RimM is a bacterial maturation factor that helps assemble the small ribosomal subunit. The target here is RimM from Eubacteriales, and its binding site spans several strands, their adjoining loops and a helical stretch near the C-terminus.

Target sequence: MVITCFIFGVMYLPGVEDQYITIGKIVNTQGHRGEVRVIPLTDFPQRFSTMNKVHVGHNGKTDLMNVEKTYQHKKFIIIKFMGIEDMNTAETLKGAHLLIPRDELMPLPEDSFYIFDIVGMEVFTEDGRFLGQVRDVLQTGANDVFIVEGVVKRPLLLPALKKVVRNVDMVHKKMIVCLLEGLEELS

Starting design, a 66-residue minibinder: MSEKIIYRFIDSDGKEVELEVPLDKKKKTSSGVLIVAVSIDDNIYVISDEYGVQYYKDGKLHLIEQ

Here is the predicted structure of the unmutated complex.
């Protein structure tokens, strides 16, 4: 039985504190009574239906805002913030990012991971050889691939499958993979 | 109708392997390398335009020098 490591892409906004995660972007106003159109930047857009507050990052400032209501309209999530009552005021939020603290992330199923948690992990074989760090994650149509770079001359391309990736230690930022064989592996 | 090519290589056991690689499934890394992953039976082959083939077979990862 193949167990897929699920990797959920959540955009990490540069220049924001490292404990905040971007979950959406305000792209336009909606109507004339202060609503805004949001494109979700999370694999769990259902979170918007239950949230009563969210951080709004705009022009290098972050403010916590109370959410009055949300609803879906086509591909958009429509948000009405408390205190934003007309189109002119809503227009000032265009381009802002919606942020949550890391500890408010949706829990993932077992063996599923956020991409930003995987990138930077140290990679070892089962017998303790250090292979480098995860530099990138490539989401392919068949399997996700971890790109591992370190002291070796060429990158390792690891299928993100449980038979290849034996263990992921989120606390120590360490990944254990199956044994490696080849003509030139670590020199 | 998607384009495909037949990619052939000799594995670490000296056996000829033939893979049908869909060109529209190639993905580009942040460094610009094109990669596609192909799964056949319990084996997984990662084919790249710069690093050749790396594959999982028989409980191990195998590296093939080009």
């Amino acid at each position: 039985m193949v167990i897929t490591c699920f990797i959920f892409g959540v955009m990490y906004l540069p220049g924001v504190e490292d404990q905040y995660i971007t979950i959406g972007k305000i792209v336009n106003t909606q109507g004339h009574r202060g609503e805004v159109r949001v494109i979700p930047l999370t694999d769990f857009p259902q979170r918007f239906s239950t949230m009563n507050k969210v951080h709004v990052g705009h022009n290098g400032k972050t403010d916590l805002m109370n959410v009055e209501k949300t609803y879906q309209h086509k591909k958009f999530i429509i948000i009405k913030f408390m205190g934003i009552e007309d189109m002119n005021t809503a227009e000032t939020l265009k381009g802002a990012h919606l942020l949550i603290p890391r500890d408010e992330l949706m829990p993932l199923p077992e063996d599923s991971f956020y991409i930003f948690d995987i990138v930077g992990m140290e990679v070892f074989t089962e017998d303790g050889r250090f292979l480098g760090q995860v530099r990138d994650v490539l989401q392919t149509g068949a399997n996700d691939v971890f790109i591992v770079e370190g002291v070796v001359k060429r990158p390792l391309l690891l299928p993100a499958l449980k038979k290849v990736v034996r263990n992921v230690d989120m606390v120590h930022k360490k990944m254990i993979v199956c044994l490696l064989e080849g003509l030139e592996e670590l020199s | 109708m998607s384009e495909k090519i037949i990619y052939r290589f000799i594995d670490s056991d000296g056996k000829e392997v033939e893979l049908e690689v869909p060109l529209d499934k190639k993905k580009k890394t942040s460094s610009g390398v094109l990669i596609v992953a192909v799964s056949i039976d319990d084996n997984i082959y990662v084919i790249s335009d710069e690093y050749g083939v790396q594959y999982y077979k028989d409980g191990k990862l195998h590296l093939i020098e080009q």

All structures and binding changes described here are computed predictions, not experimental observations. Each step makes substitutions in the template, the best design so far. Residues numbered up to 66 are the binder's, and those with higher numbers are the target's.

## Step 1: I44T, L61N, E65K

Together, I44T, L61N and E65K yield a much looser predicted binder. In the template, Ile44 rests against the target's Pro159 and Leu161, while Leu61 and Glu65 make only glancing contacts. Losing nonpolar surface may contribute, but the variant has no reliable bound structure to confirm this.

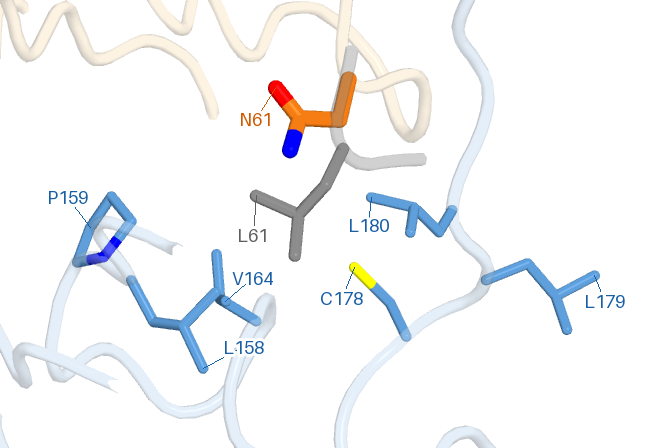
L61N overlaid on the template's pose near target Leu158, Val164 and Leu180, with the old side chain gray, the new one orange and target residues blue. Only one of the repeated predictions is pictured each time, with dashes for its possible hydrogen bonds; the text counts only contacts that most of the models share.

## Step 2: Y51Q, L61Q, H62D

Following Y51Q, L61Q and H62D, predicted binding is sharply reduced. The variant, whose placement is uncertain, lacks the Tyr51 ring that lies against target Arg154 and Pro155. Asp62 may also be repelled by nearby Glu181.

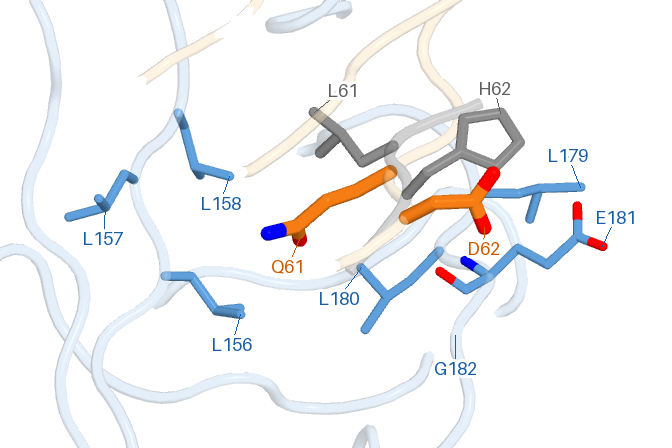
L61Q and H62D overlaid on the template's pose beside target Leu158, Leu180 and Glu181.

## Step 3: Y51I, G59D, I64W

Between the template and the Y51I, G59D, I64W variant, the better predicted binder is the template. Gly59 and Ile64 only graze the target, so losing the Tyr51 ring is a plausible cause, although the new contacts cannot be assigned.

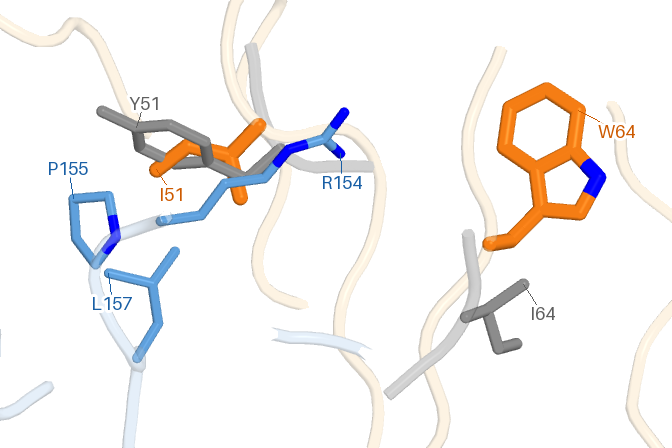
Y51I and I64W beside target Arg154, Pro155 and Leu157.

## Step 4: Q54I, L61F

Q54I with L61F gives a much weaker binder in the model, with no dependable pose. Gln54 hydrogen-bonds to the target backbone at Pro155 and Leu157. An isoleucine side chain cannot do so, which probably contributes.

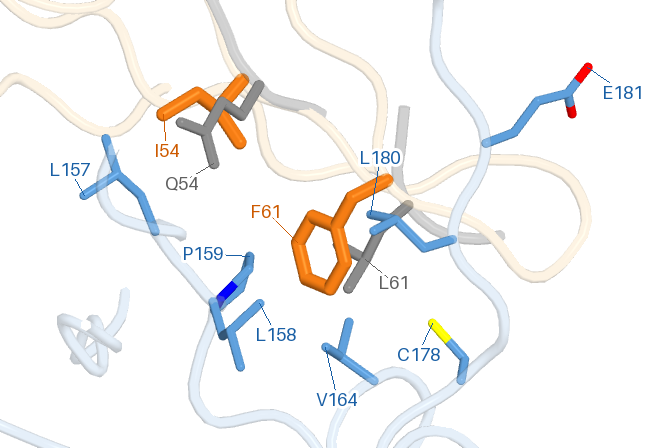
Q54I and L61F overlaid on the template's pose near target Leu157, Leu158 and Leu180.

## Step 5: K28H, A37D

After K28H and A37D, computed binding is reduced. Lys28 brushes target Leu138, and Ala37 sits just within reach of Thr140, Ala142, Asn143 and Val145. A carboxylate may be hard to accommodate there, though the variant's placement is unresolved.

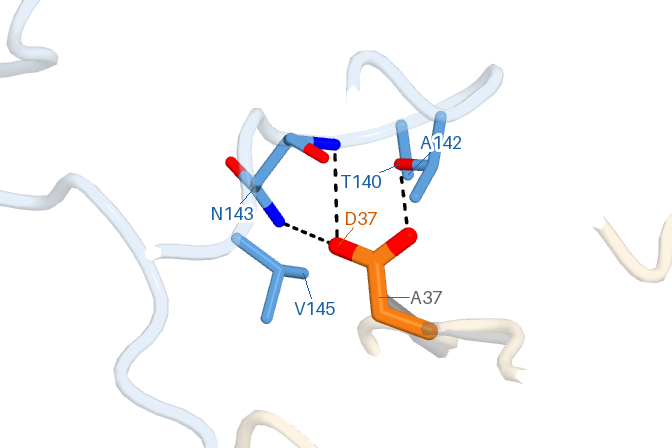
A37D beside target Thr140, Ala142, Asn143 and Val145.

## Step 6: A37P, I44G

Of the template and the A37P, I44G variant, the template is predicted to bind far better. Glycine removes the side chain that meets target Pro159 and Leu161, while proline removes a backbone hydrogen-bond donor. Both tend to destabilize strands, perhaps explaining why no clear pose emerges.

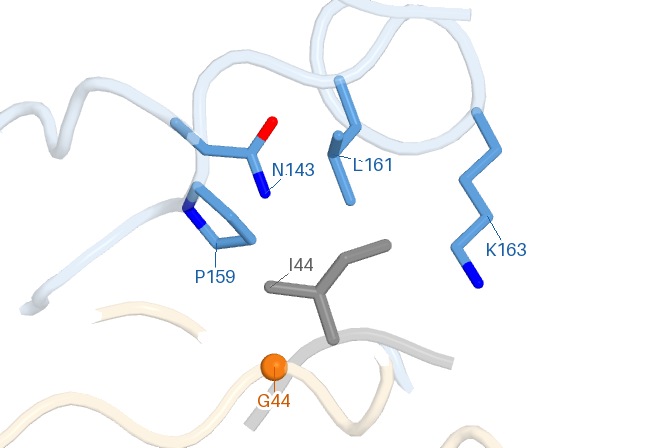
I44G beside target Pro159, Leu161 and Lys163.

## Step 7: K27I, L61F

Applied together, K27I and L61F yield a looser predicted binder. Both original residues touch the target only lightly, and the variant cannot be placed reliably, so the contacts leave this loss unexplained.

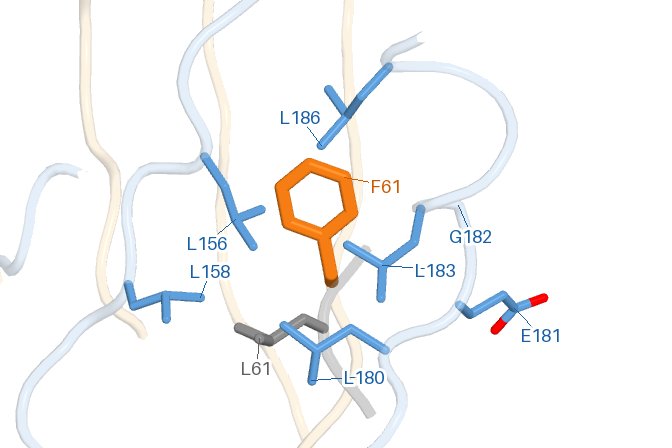
L61F among target Leu156, Leu158, Leu180 and Leu183.

## Step 8: A37S, H62Y, E65K

Following A37S, H62Y and E65K, predicted binding is enhanced. Three marginal positions now engage the target: Ser37 hydrogen-bonds to Asn143, Tyr62 lies against Glu181, and Lys65 meets Glu185. A small hydroxyl appears to suit the polar neighborhood of Asn143, and lysine complements an acidic partner, but their shares of the gain cannot be separated. All three are carried forward.

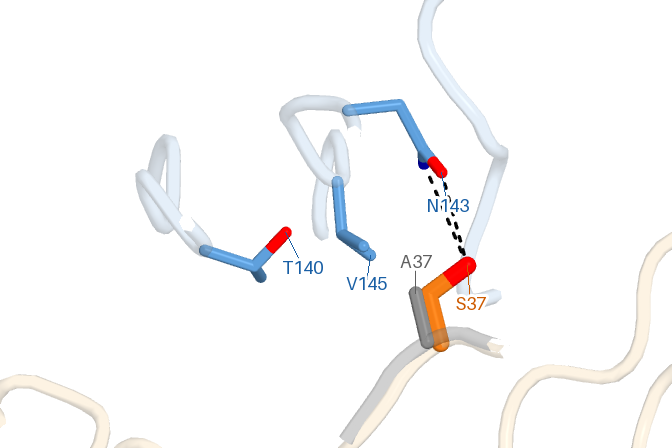
A37S beside target Thr140, Asn143 and Val145.

## Step 9: I35V, S48F, Y56E

Between the template and the I35V, S48F, Y56E variant, prediction strongly favors the template. Ile35 contacts target Leu138 and Leu157, Ser48 skims Leu157, and Tyr56 covers Lys163, Val164 and Cys178. Shortening Ile35 and exchanging a ring for a charge probably weaken this packing, although the new arrangement is uncertain.

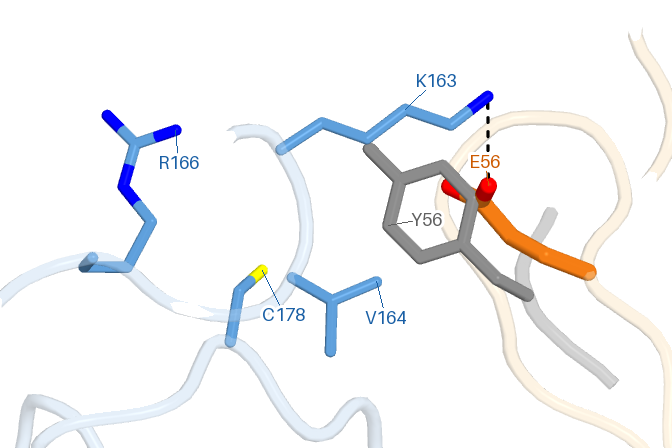
Y56E beside target Lys163, Val164, Arg166 and Cys178.

## Step 10: Y56D, K60R

Y56D and K60R produce a much looser modelled binder, without a trustworthy pose. Arginine retains the charge that lets Lys60 form a salt bridge with target Glu181. Suspicion therefore falls on aspartate, which cannot replace the broad face of Tyr56.

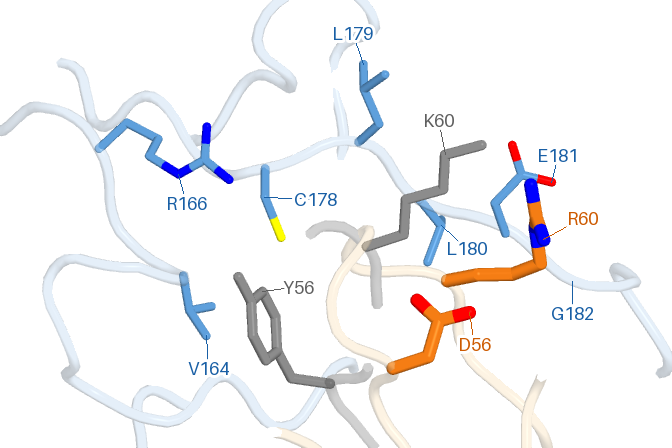
Y56D and K60R overlaid on the template's pose near target Val164, Cys178 and Glu181.

## Step 11: L61I, L63I

With L61I and L63I, computed binding improves. Ile61 keeps the backbone hydrogen bonds to target Leu179 and Glu181, and adds Leu158 and Leu180 to its contacts with Val164 and Cys178. Position 63 shifts from Leu156 and Leu180 to Gly182, Leu183 and Leu186, gaining a backbone bond to Glu181. Beta-branched residues favor extended conformations and may steady this strand against the target. The variant becomes the template.

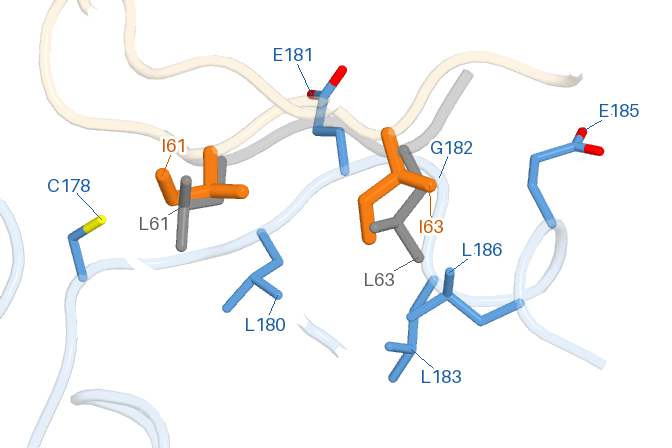
L61I and L63I beside target Cys178, Leu180, Leu183 and Leu186.

## Step 12: Y56F, I61L

Of the template and the Y56F, I61L variant, the template is by far the better predicted binder. Phe56 keeps the same packing partners, whereas Leu61 loses target Leu158 and Val164, and Ile63 loses Gly182. Poorer fit along this strand is a likely cause, though the missing tyrosine hydroxyl may also matter.

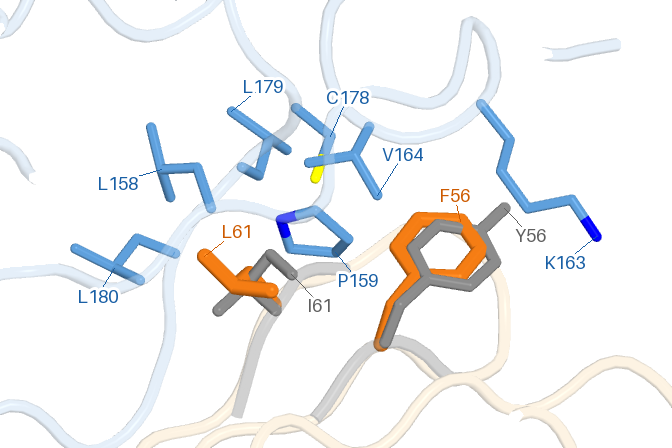
I61L and Y56F beside target Leu158, Lys163, Val164 and Cys178.

## Step 13: I44T, I61R

I44T and I61R yield a binder predicted to be about equivalent to the template. Thr44 retains target Pro159 but gives up Leu161 and Lys163. Arg61 finds different partners, lying along Leu156 and Leu183 and hydrogen-bonding to the backbone of Arg154 and Pro155. Gains and losses may cancel, and neither substitution is kept.

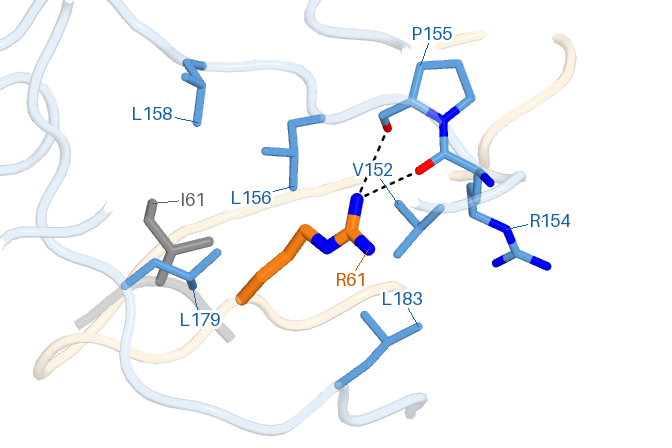
I61R beside target Arg154, Pro155, Leu156 and Leu183.

## Step 14: T29D, D49K

Following T29D and D49K, predicted binding is enhanced. Thr29 only grazes target Leu138, whereas Asp29 meets Ile147 but approaches the like-charged Asp136. Position 49 has no lasting contact in either form. New hydrogen bonds from the Ser30 backbone to Asp136 and from Gln66 to Arg154 may help, but the contacts explain the gain only partly. Both substitutions join the template.

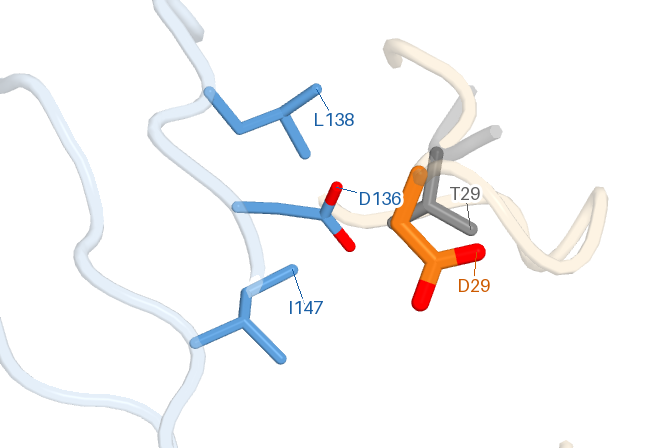
T29D beside target Asp136, Leu138 and Ile147.

## Step 15: K27S, S30Y, I44L

Between the template and the K27S, S30Y, I44L variant, the model greatly prefers the template. Ser27 loses contact with target Thr140, and Leu44 exchanges Leu161 for Asn143. Tyr30 hydrogen-bonds to Glu149 but forfeits serine's bonds to Asp136. The binder also shifts, breaking the backbone bonds from Lys25 and Ile35 to Thr140, which probably adds to the cost.

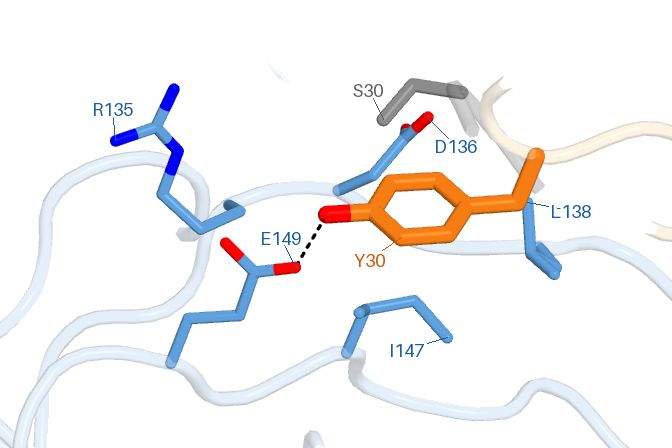
S30Y beside target Asp136, Ile147 and Glu149.

## Step 16: K28I, I44L, V46M

K28I, I44L and V46M give a much looser predicted binder. Position 28 stays peripheral, Leu44 adds target Asn143, and Met46 keeps Val145, Leu157 and Pro159. However, Lys25, Ile35 and Ser37 lose their hydrogen bonds with Thr140. The reshaped side chains may preserve local packing while disturbing the neighboring fit.

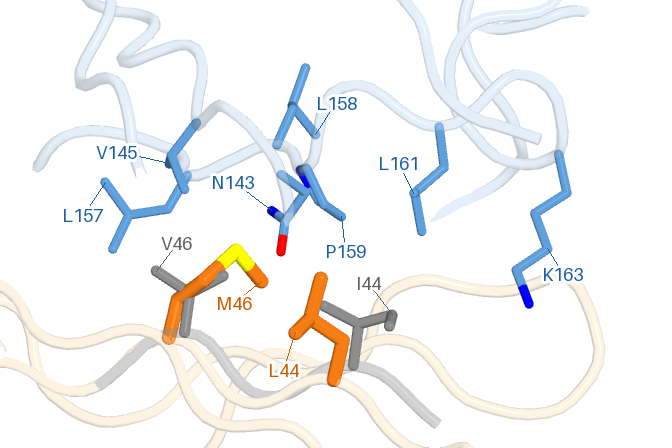
V46M and I44L beside target Val145, Leu157, Pro159 and Leu161.

## Step 17: K28F, S30H, Q54M

After K28F, S30H and Q54M, computed binding falls steeply, and the bound arrangement is unclear. Methionine cannot reproduce the hydrogen bonds from Gln54 to the target backbone, and histidine may be too bulky to engage Asp136 as Ser30 does.

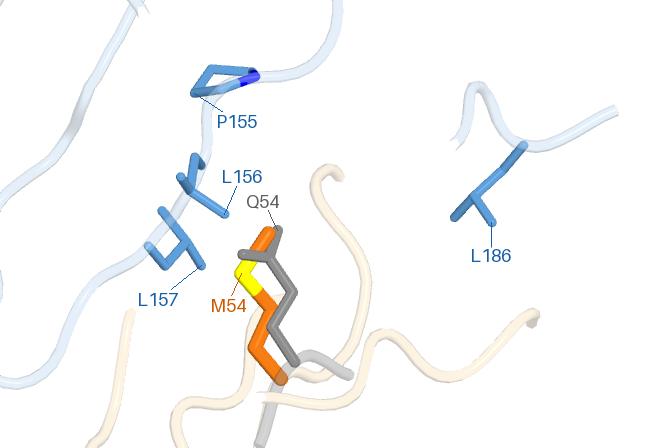
Q54M beside target Pro155, Leu156 and Leu157.

## Step 18: S30Y, Y62R, I63N

Of the template and the S30Y, Y62R, I63N variant, the template is expected to bind far better. The substitutions replace the partners of target Asp136 and Glu181, and offer a polar amide where Ile63 meets Leu156, Leu183 and Leu186. Any could be costly, and no reliable pose distinguishes them.

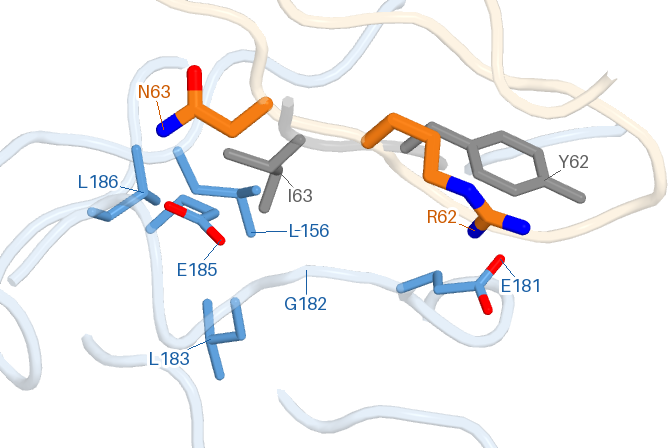
I63N and Y62R overlaid on the template's pose near target Glu181, Leu183 and Leu186.

## The final design

The best design is the template from step 14, predicted to bind far better than the start and with a confidently modelled interface. It carries T29D, A37S, D49K, L61I, H62Y, L63I and E65K.

Final sequence: MSEKIIYRFIDSDGKEVELEVPLDKKKKDSSGVLIVSVSIDDNIYVISKEYGVQYYKDGKIYIIKQ

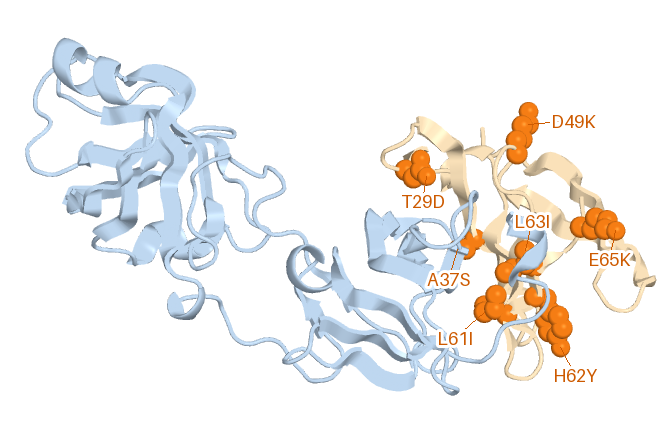
The final complex, with the target pale blue, the binder pale orange and side chains that differ from the start as orange spheres.

## What RimM wants from a binder

The predictions favor a strand that pairs with the target backbone at Leu179 and Glu181, with isoleucines at binder positions 61 and 63 meeting the surrounding leucines. Arginine at 61 appears tolerable through different contacts. Tyr62 and Lys65 face the target's glutamates, while beta-branched Ile35, Ile44 and Val46 and aromatic Tyr51 and Tyr56 supply further packing.

The favored polar contacts come from a small serine at 30 for target Asp136, another at 37 for Thr140 and Asn143, and a glutamine at 54 for the backbone of Pro155 and Leu157.

Because substitutions come in groups, individual preferences remain inferences. The predictions nonetheless argue against bulk at 30, acids at 56, nonpolar replacements at 54 and loss of the ring at 51. Even conservative changes at 44, 46 and 61 deserve caution, since designs that preserve both the close packing and the hydrogen bonds around Thr140 fare best in the model.